Side-chain substitutions in an antibody Fv against an SCO5918 family protein

The starting design is an antibody Fv that sits across strands of an SCO5918 family protein from Streptomycetaceae and a neighbouring stretch of helix and loop. All structures and binding outcomes here are predicted, not measured.

Target: MRCVIAGVAFDLTKDGVVAAMKGVKAEPATGVYVIVGRGHYPVKQVGEVVTGQDRRDFTATEVARAMTRLGFTVRDAAAEAAARELTPLEAASAMLGTPMSA

Starting design: VH: QVQLVQSGAEVKKPGASVKVSCKASGYTFTDYDMHWVRQAPGQGLEWMGRIRPEDGYPKYAPRLQDRVTMTRDTSTSTVYMELSSLRSEDTAVYYCARLDYYIDDDTPDDFYWGQGTTVTVSS VL: DVVMTQSPLSLPVTLGQPASISCKSSQSPPYPNMIPIYNWFQQRPGQSPRRLIYKISDRASGVPDRFSGSGSGTDFTLKISRVEAEDVGVYYCMQQRGQPLTFGQGTRLEIK

Predicted starting complex, target first:
Amino acid sequence: MRCVIAGVAFDLTKDGVVAAMKGVKAEPATGVYVIVGRGHYPVKQVGEVVTGQDRRDFTATEVARAMTRLGFTVRDAAAEAAARELTPLEAASAMLGTPMSA
Amino acid sequence: QVQLVQSGAEVKKPGASVKVSCKASGYTFTDYDMHWVRQAPGQGLEWMGRIRPEDGYPKYAPRLQDRVTMTRDTSTSTVYMELSSLRSEDTAVYYCARLDYYIDDDTPDDFYWGQGTTVTVSS
Amino acid sequence: DVVMTQSPLSLPVTLGQPASISCKSSQSPPYPNMIPIYNWFQQRPGQSPRRLIYKISDRASGVPDRFSGSGSGTDFTLKISRVEAEDVGVYYCMQQRGQPLTFGQGTRLEIK
């Protein structure tokens, strides 16, 4: 699969990504992450390991798109946390500092 | 249609600074890096650097990194290149360019160049 | 930095005859999954550059079929099968395997 990351052209494969990430310790995934085997890796970490480019030189979006096209599961930890957000009533109670939280 | 429109010609003295603008239209400004390339009279093309419009993160050619600053304004879809401590060898035509690669078989890509901005540095 | 070396730098050609321009990269790609991207640009007098060839052999939109590209590894060639008057200008190769992006010195094509 052909893609551009950090202004550089790559031919990535799913097996190539799996091989590159083998033995790599996952950084904390607080934003967009990709599931590779049992590991949950921030997409910026995957981009850096797989392409050898400085993570400042590419965006999470570039890598997330490439990983999705390769068939990896891409998640957003912040969006998942927000999806567990309180109901409107619960949120209103919390903002007023009432016993809903008590 | 993609257009890159640059600011007008500049005449500067040595030691001054110049700031060239490039206004983009016809595409989503924050999706693509913008590059700057210059061409001295009778000479070839020299890459100066690029800026990522989404967050304003620049990368400069090592030869120029101490004198060049690239910025952008997302509200006007405009990038800026500022070159300081000008010398006579900085006399050149300065281009902004969107230098895309082929991404996939279904998406045609093309390179887009601004019309160029002539900067003349003379005493 | 990757140095791109063009040959020849000056190319006088008789109208209707073939022309060939060579470009050599000083380095191979450092990663096996990196695609070496070489482009050919034409710059007519007083104009911005325009892309002729991308990847090894693909013509850009609107480029006549008398232009062709070939090459492998670090060596690449632009050919014009029959030179026409409108082909006068300077031709540049460019590498995009990584930043800084680098151009060949240019080849000035003239009708003799």

Numbering is sequential along each chain, and binder residues are marked VH or VL. In CDR-L1, VL Asn33, Met34 and Ile35 lie along the target strand from Val8 to Leu12. CDR-H2 meets target Arg56, Asp57 and Thr59, with salt bridges from VH Arg50 and Lys59 to target Asp57. CDR-H3 reaches target Val4 and Gly7. Each step makes one substitution in the working design, the best so far.

1. What does VL Met34→Val do, where methionine rests on target Val8 and Phe10? It is predicted to destabilize the complex and is dropped. No reliable pose emerges to show why.

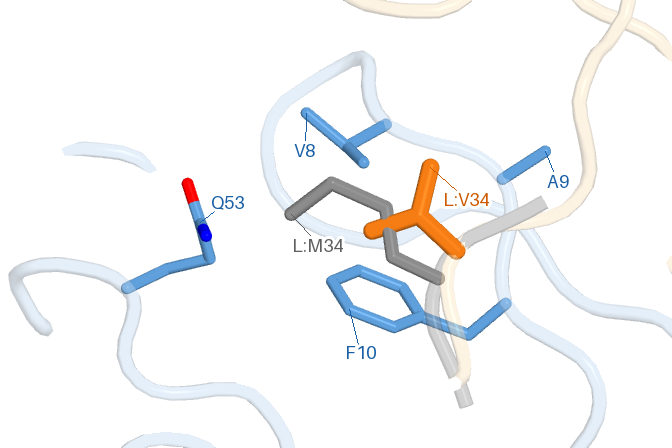
VL Met34→Val beside target Val8, Ala9, Phe10 and Gln53, with the old side chain gray, the new one orange and target residues blue. In every panel, a dashed line is a polar contact in that particular model; a bond that most other predictions lack is treated as absent in the text.

2. How does VL Gln99→Pro fare at a CDR-L3 position that grazes target Ala6? Predicted affinity is lower, so glutamine stays. The pose is uncertain, but proline may restrict the loop's backbone unfavorably.

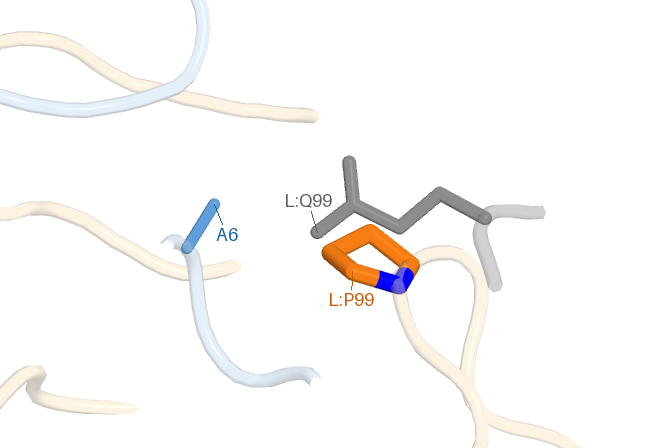
VL Gln99→Pro near target Ala6.

3. What follows from VL Ile35→Tyr, where isoleucine contacts target Arg2, Ala9, Phe10 and Asp11 and shares a backbone hydrogen bond with that alanine? The modelled interaction gets much weaker, and tyrosine is rejected. The Fv cannot be placed with confidence, perhaps because the ring crowds the paired backbones.

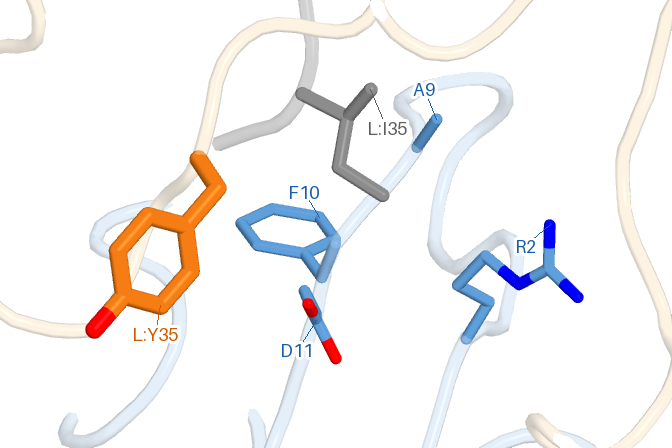
VL Ile35→Tyr with target Arg2, Ala9, Phe10 and Asp11.

4. What happens with VH Tyr101→Leu in CDR-H3, where tyrosine lies against target Val4 and Gly7? Predicted affinity is higher, and leucine joins the working design. It keeps both contacts and adds target Val8, while VH Ile103 gains target Cys3. A smaller aliphatic side chain probably fits this nonpolar patch more closely.

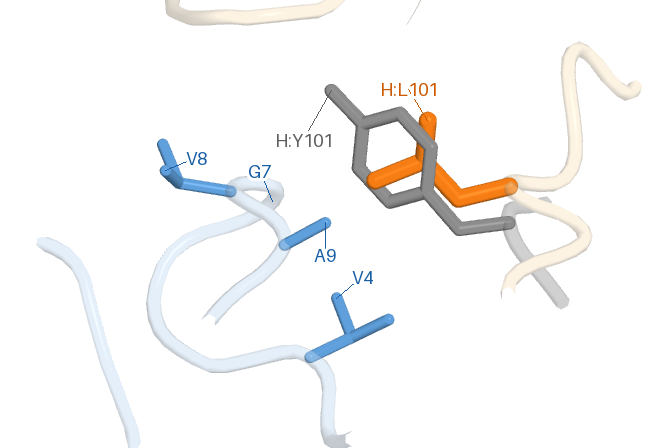
VH Tyr101→Leu with target Val4, Gly7, Val8 and Ala9.

5. How does VH Arg52→Met affect CDR-H2, where arginine now hydrogen-bonds to the backbone of target Asp57 and leans on target Thr59? It is predicted to destabilize the complex greatly, so arginine stays. There is no dependable pose, but losing the positive charge and hydrogen-bond donors is a plausible cause.

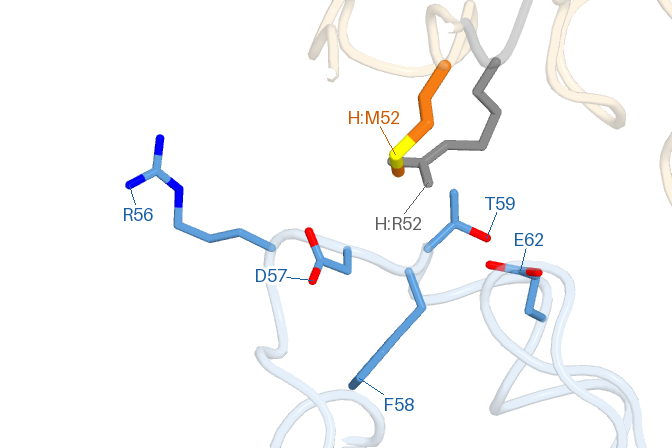
VH Arg52→Met with target Arg56 to Thr59 and Glu62.

6. What comes of VL Gln99→Phe, where glutamine brushes target Ala6 and Gly7? Predicted affinity is far lower, and the substitution is dropped. The ring settles on target Ala6, but VH Ile103 loses target Arg2, Cys3 and Val4. Bulk here may shift the Fv enough to lift CDR-H3 off that strand.

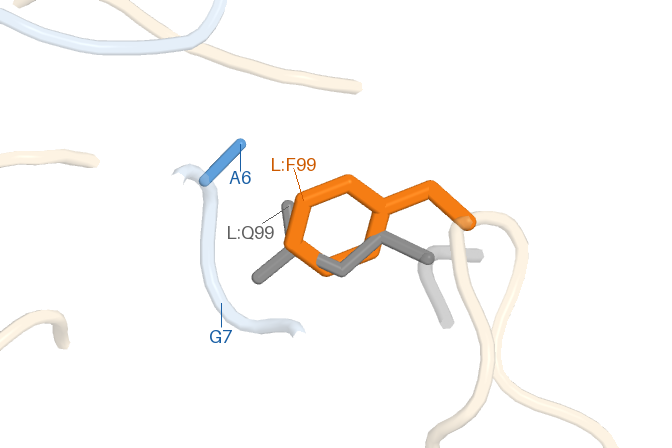
VL Gln99→Phe beside target Ala6 and Gly7.

7. What does VL Asn33→Glu do, where asparagine contacts target Phe10 and Leu12, pairs backbones with target Asp11 and hydrogen-bonds to the backbone of target Val50? The modelled interaction gets weaker, so asparagine remains. Of those contacts, only the backbone pairing survives. Glutamate is longer and lacks the amide's hydrogen-bond donor, which likely accounts for the loss.

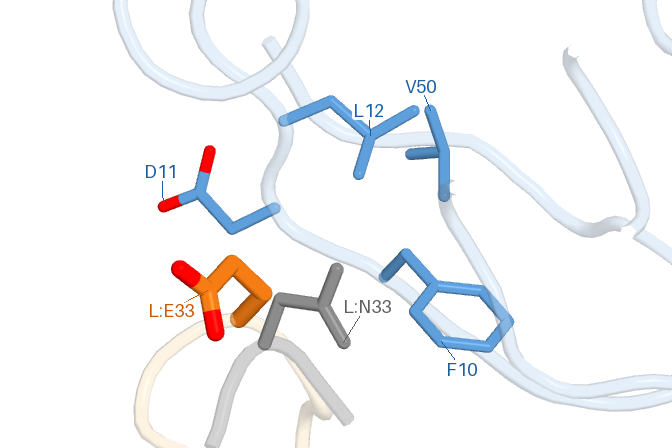
VL Asn33→Glu with target Phe10, Asp11, Leu12 and Val50.

8. How does VL Ile35→Trp fare in isoleucine's place against target Arg2 and Ala9 to Asp11? Predicted affinity falls sharply, and isoleucine is retained. As with tyrosine, no trustworthy pose results, suggesting too little room for an aromatic ring.

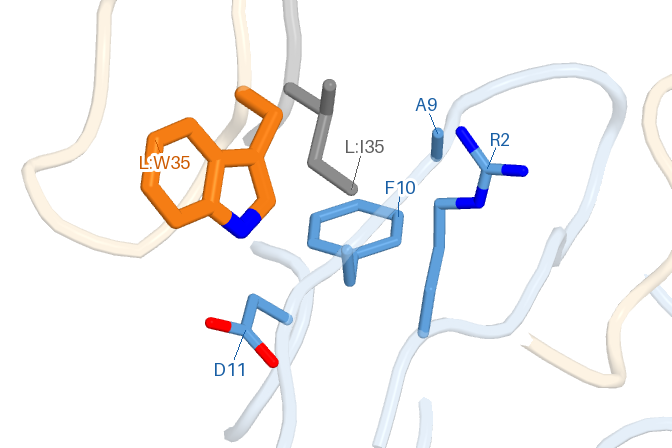
VL Ile35→Trp with target Arg2, Ala9, Phe10 and Asp11.

9. What is the effect of VL Ile37→Thr, where isoleucine sits on target Ala9? The modelled interaction is about as strong as before, and the working design stands. Threonine only skims that alanine, so this contact probably contributes little.

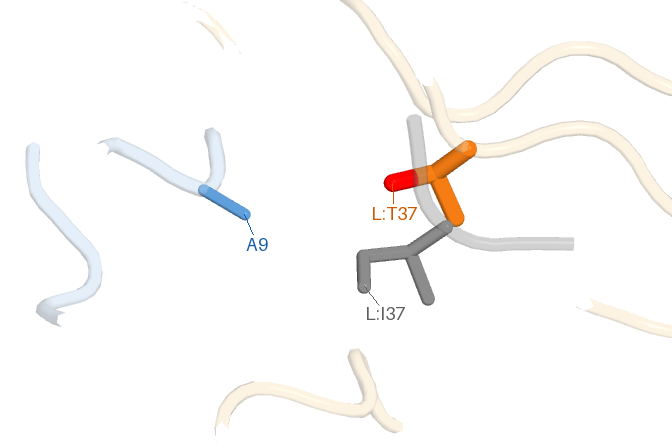
VL Ile37→Thr beside target Ala9.

10. What does VL Met34→Val do now that VH Leu101 is present, with methionine still on target Val8 and Phe10? Predicted affinity is essentially unchanged, and methionine stays. Valine holds both contacts. The contrast with step 1 suggests that tolerance for the shorter side chain depends on the rest of the interface.

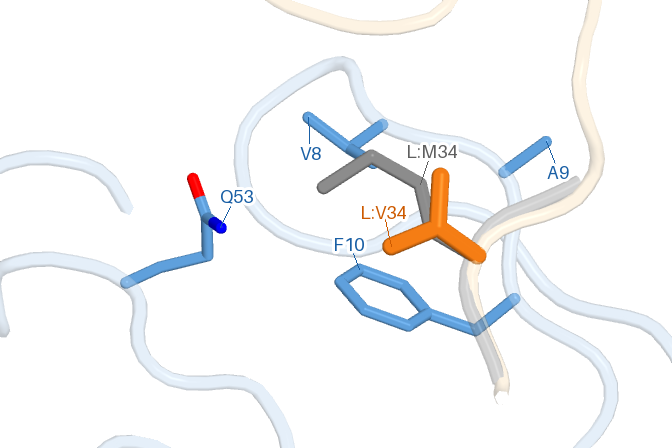
VL Met34→Val with target Val8, Ala9, Phe10 and Gln53.

11. What happens with VH Asp55→Gln, at a CDR-H2 position without a consistent target contact? The predicted stability of the complex hardly moves, so aspartate remains. Glutamine reaches target Thr59, and VH Arg52 trades that threonine for a salt bridge to target Glu62, while VH Tyr57 loses target Arg56. These gains and losses may cancel.

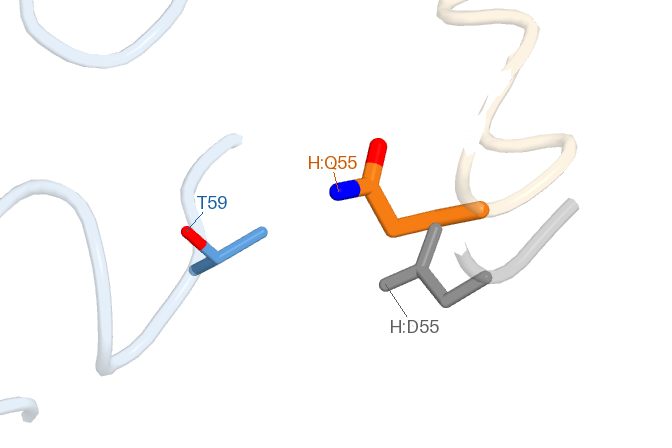
VH Asp55→Gln near target Thr59.

12. How does VH Arg52→Lys fare, given arginine's hold on target Thr59 and the backbone of target Asp57? Predicted affinity stays level, and arginine is kept. Lysine lies against target Asp57 and forms a salt bridge with target Glu62. VH Glu54 gains hydrogen bonds to target Thr59 and Thr61, while VL Asn33 loses target Leu12. Positive charge seems to matter more here than exact shape.

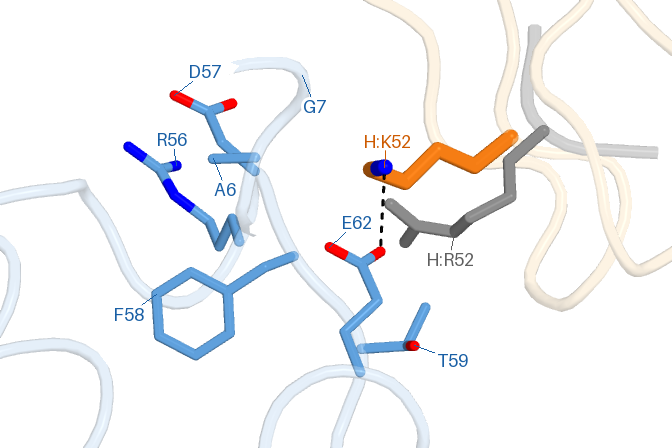
VH Arg52→Lys with target residues including Asp57, Thr59 and Glu62.

13. What follows from VL Tyr31→Glu in CDR-L1, where tyrosine rests on target Gly52? It is predicted to stabilize the complex and is carried forward. Glutamate lies against target Thr51 instead. A flexible, charged side chain may suit this spot better than a ring, though no new salt bridge appears to explain the gain.

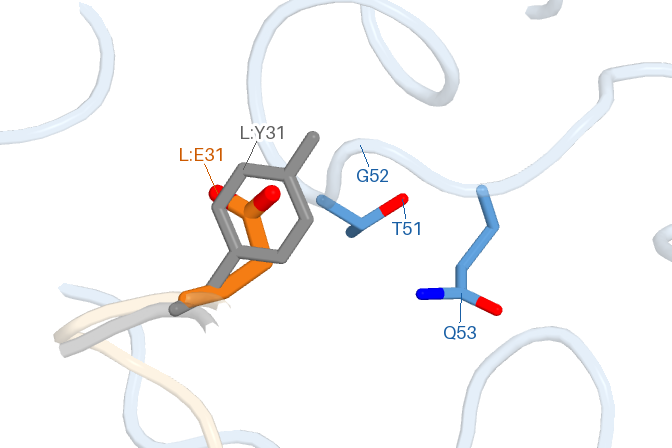
VL Tyr31→Glu beside target Thr51, Gly52 and Gln53.

14. What does VL Arg97→Thr do in CDR-L3, where arginine scarcely reaches target Val8? The modelled interaction gets stronger, and threonine enters the working design. Its contact is just as faint, and VH Arg50 loses a hydrogen bond to the backbone of target Asp57. The contacts do not explain this result.

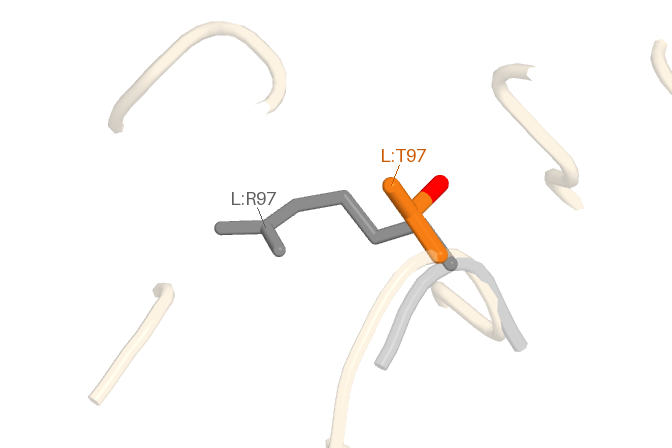
VL Arg97→Thr, with no target residue near enough to draw.

15. How does VL Ile35→Met fare, with isoleucine still against target Arg2 and Ala9 to Asp11? Predicted affinity is lower, so isoleucine stays. Methionine keeps the backbone hydrogen bond and most contacts but loses target Asp11. Together with the aromatic variants, this suggests a site shaped for a compact, branched side chain.

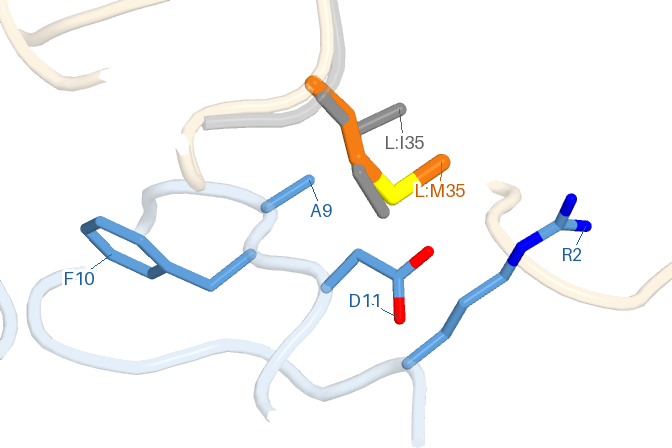
VL Ile35→Met with target Arg2, Ala9, Phe10 and Asp11.

16. What comes of VL Gly98→Ala, where glycine lightly touches target Val8? The modelled interaction is much the same, and glycine is retained. Alanine makes no lasting target contact, so the added methyl apparently offers nothing.

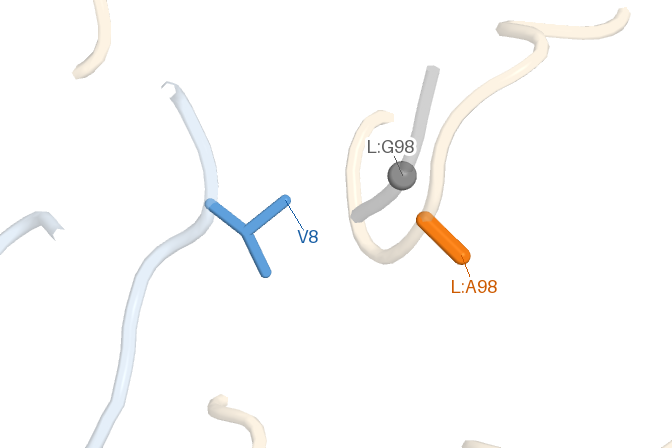
VL Gly98→Ala near target Val8.

17. What is the effect of VH Arg52→Glu, where arginine hydrogen-bonds to the backbone of target Asp57? The substitution is predicted to destabilize the complex severely and is rejected. Glutamate finds no steady partner, and VH Lys59 loses its packing against target Asp57. Repulsion from target Asp57 and Glu62 is a likely cause, consistent with lysine being tolerated where neutral methionine is not.

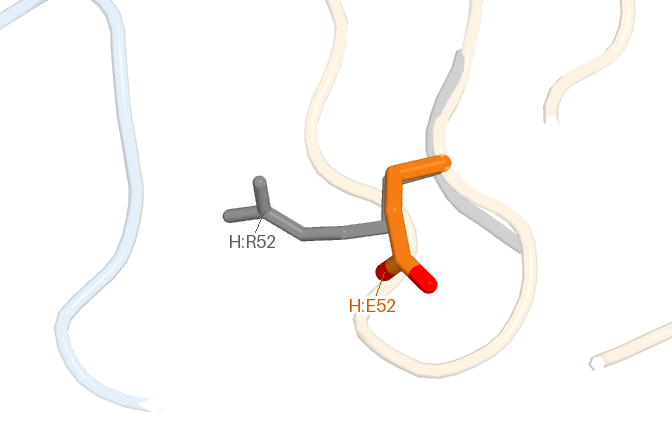
VH Arg52→Glu, with the old binder laid onto the new pose and no target residue near enough to draw.

The best design overall carries VH Tyr101→Leu, VL Tyr31→Glu and VL Arg97→Thr. Its predicted affinity is far higher than the starting design's, and its interface is modelled with confidence.

Final design: VH: QVQLVQSGAEVKKPGASVKVSCKASGYTFTDYDMHWVRQAPGQGLEWMGRIRPEDGYPKYAPRLQDRVTMTRDTSTSTVYMELSSLRSEDTAVYYCARLDLYIDDDTPDDFYWGQGTTVTVSS VL: DVVMTQSPLSLPVTLGQPASISCKSSQSPPEPNMIPIYNWFQQRPGQSPRRLIYKISDRASGVPDRFSGSGSGTDFTLKISRVEAEDVGVYYCMQQTGQPLTFGQGTRLEIK

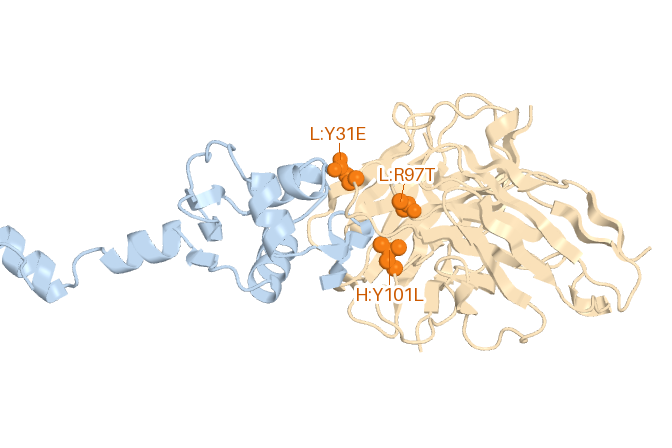
The whole final complex, with the target pale blue, the binder pale orange and side chains that differ from the start as orange spheres.

Against this target, the predictions favor a CDR-L1 that pairs its backbone with target Ala9 and Asp11. Within that loop they prefer asparagine's short amide at VL 33 and branched isoleucine at VL 35. Nonpolar methionine serves at VL 34, with valine matching it only once VH Leu101 is present. Glutamate is favored over tyrosine at VL 31, and threonine over arginine at VL 97 in CDR-L3, both for unclear reasons.

On the VH side, the predictions favor aliphatic leucine at VH 101 against target Val4 and Val8, and a positive side chain at VH 52 near target Asp57. The final interface also places VH Tyr57 and Lys59 on target Asp57, VH Ile103 along target Arg2 to Val4, and VH Asp105 in a salt bridge with target Arg2, though no step tests these positions.

The substitutions tried at VL 37, VL 98 and VH 55 make little predicted difference. The ones to avoid are aromatic rings or methionine at VL 35, glutamate at VL 33, proline or phenylalanine at VL 99, and removal or reversal of the charge at VH 52.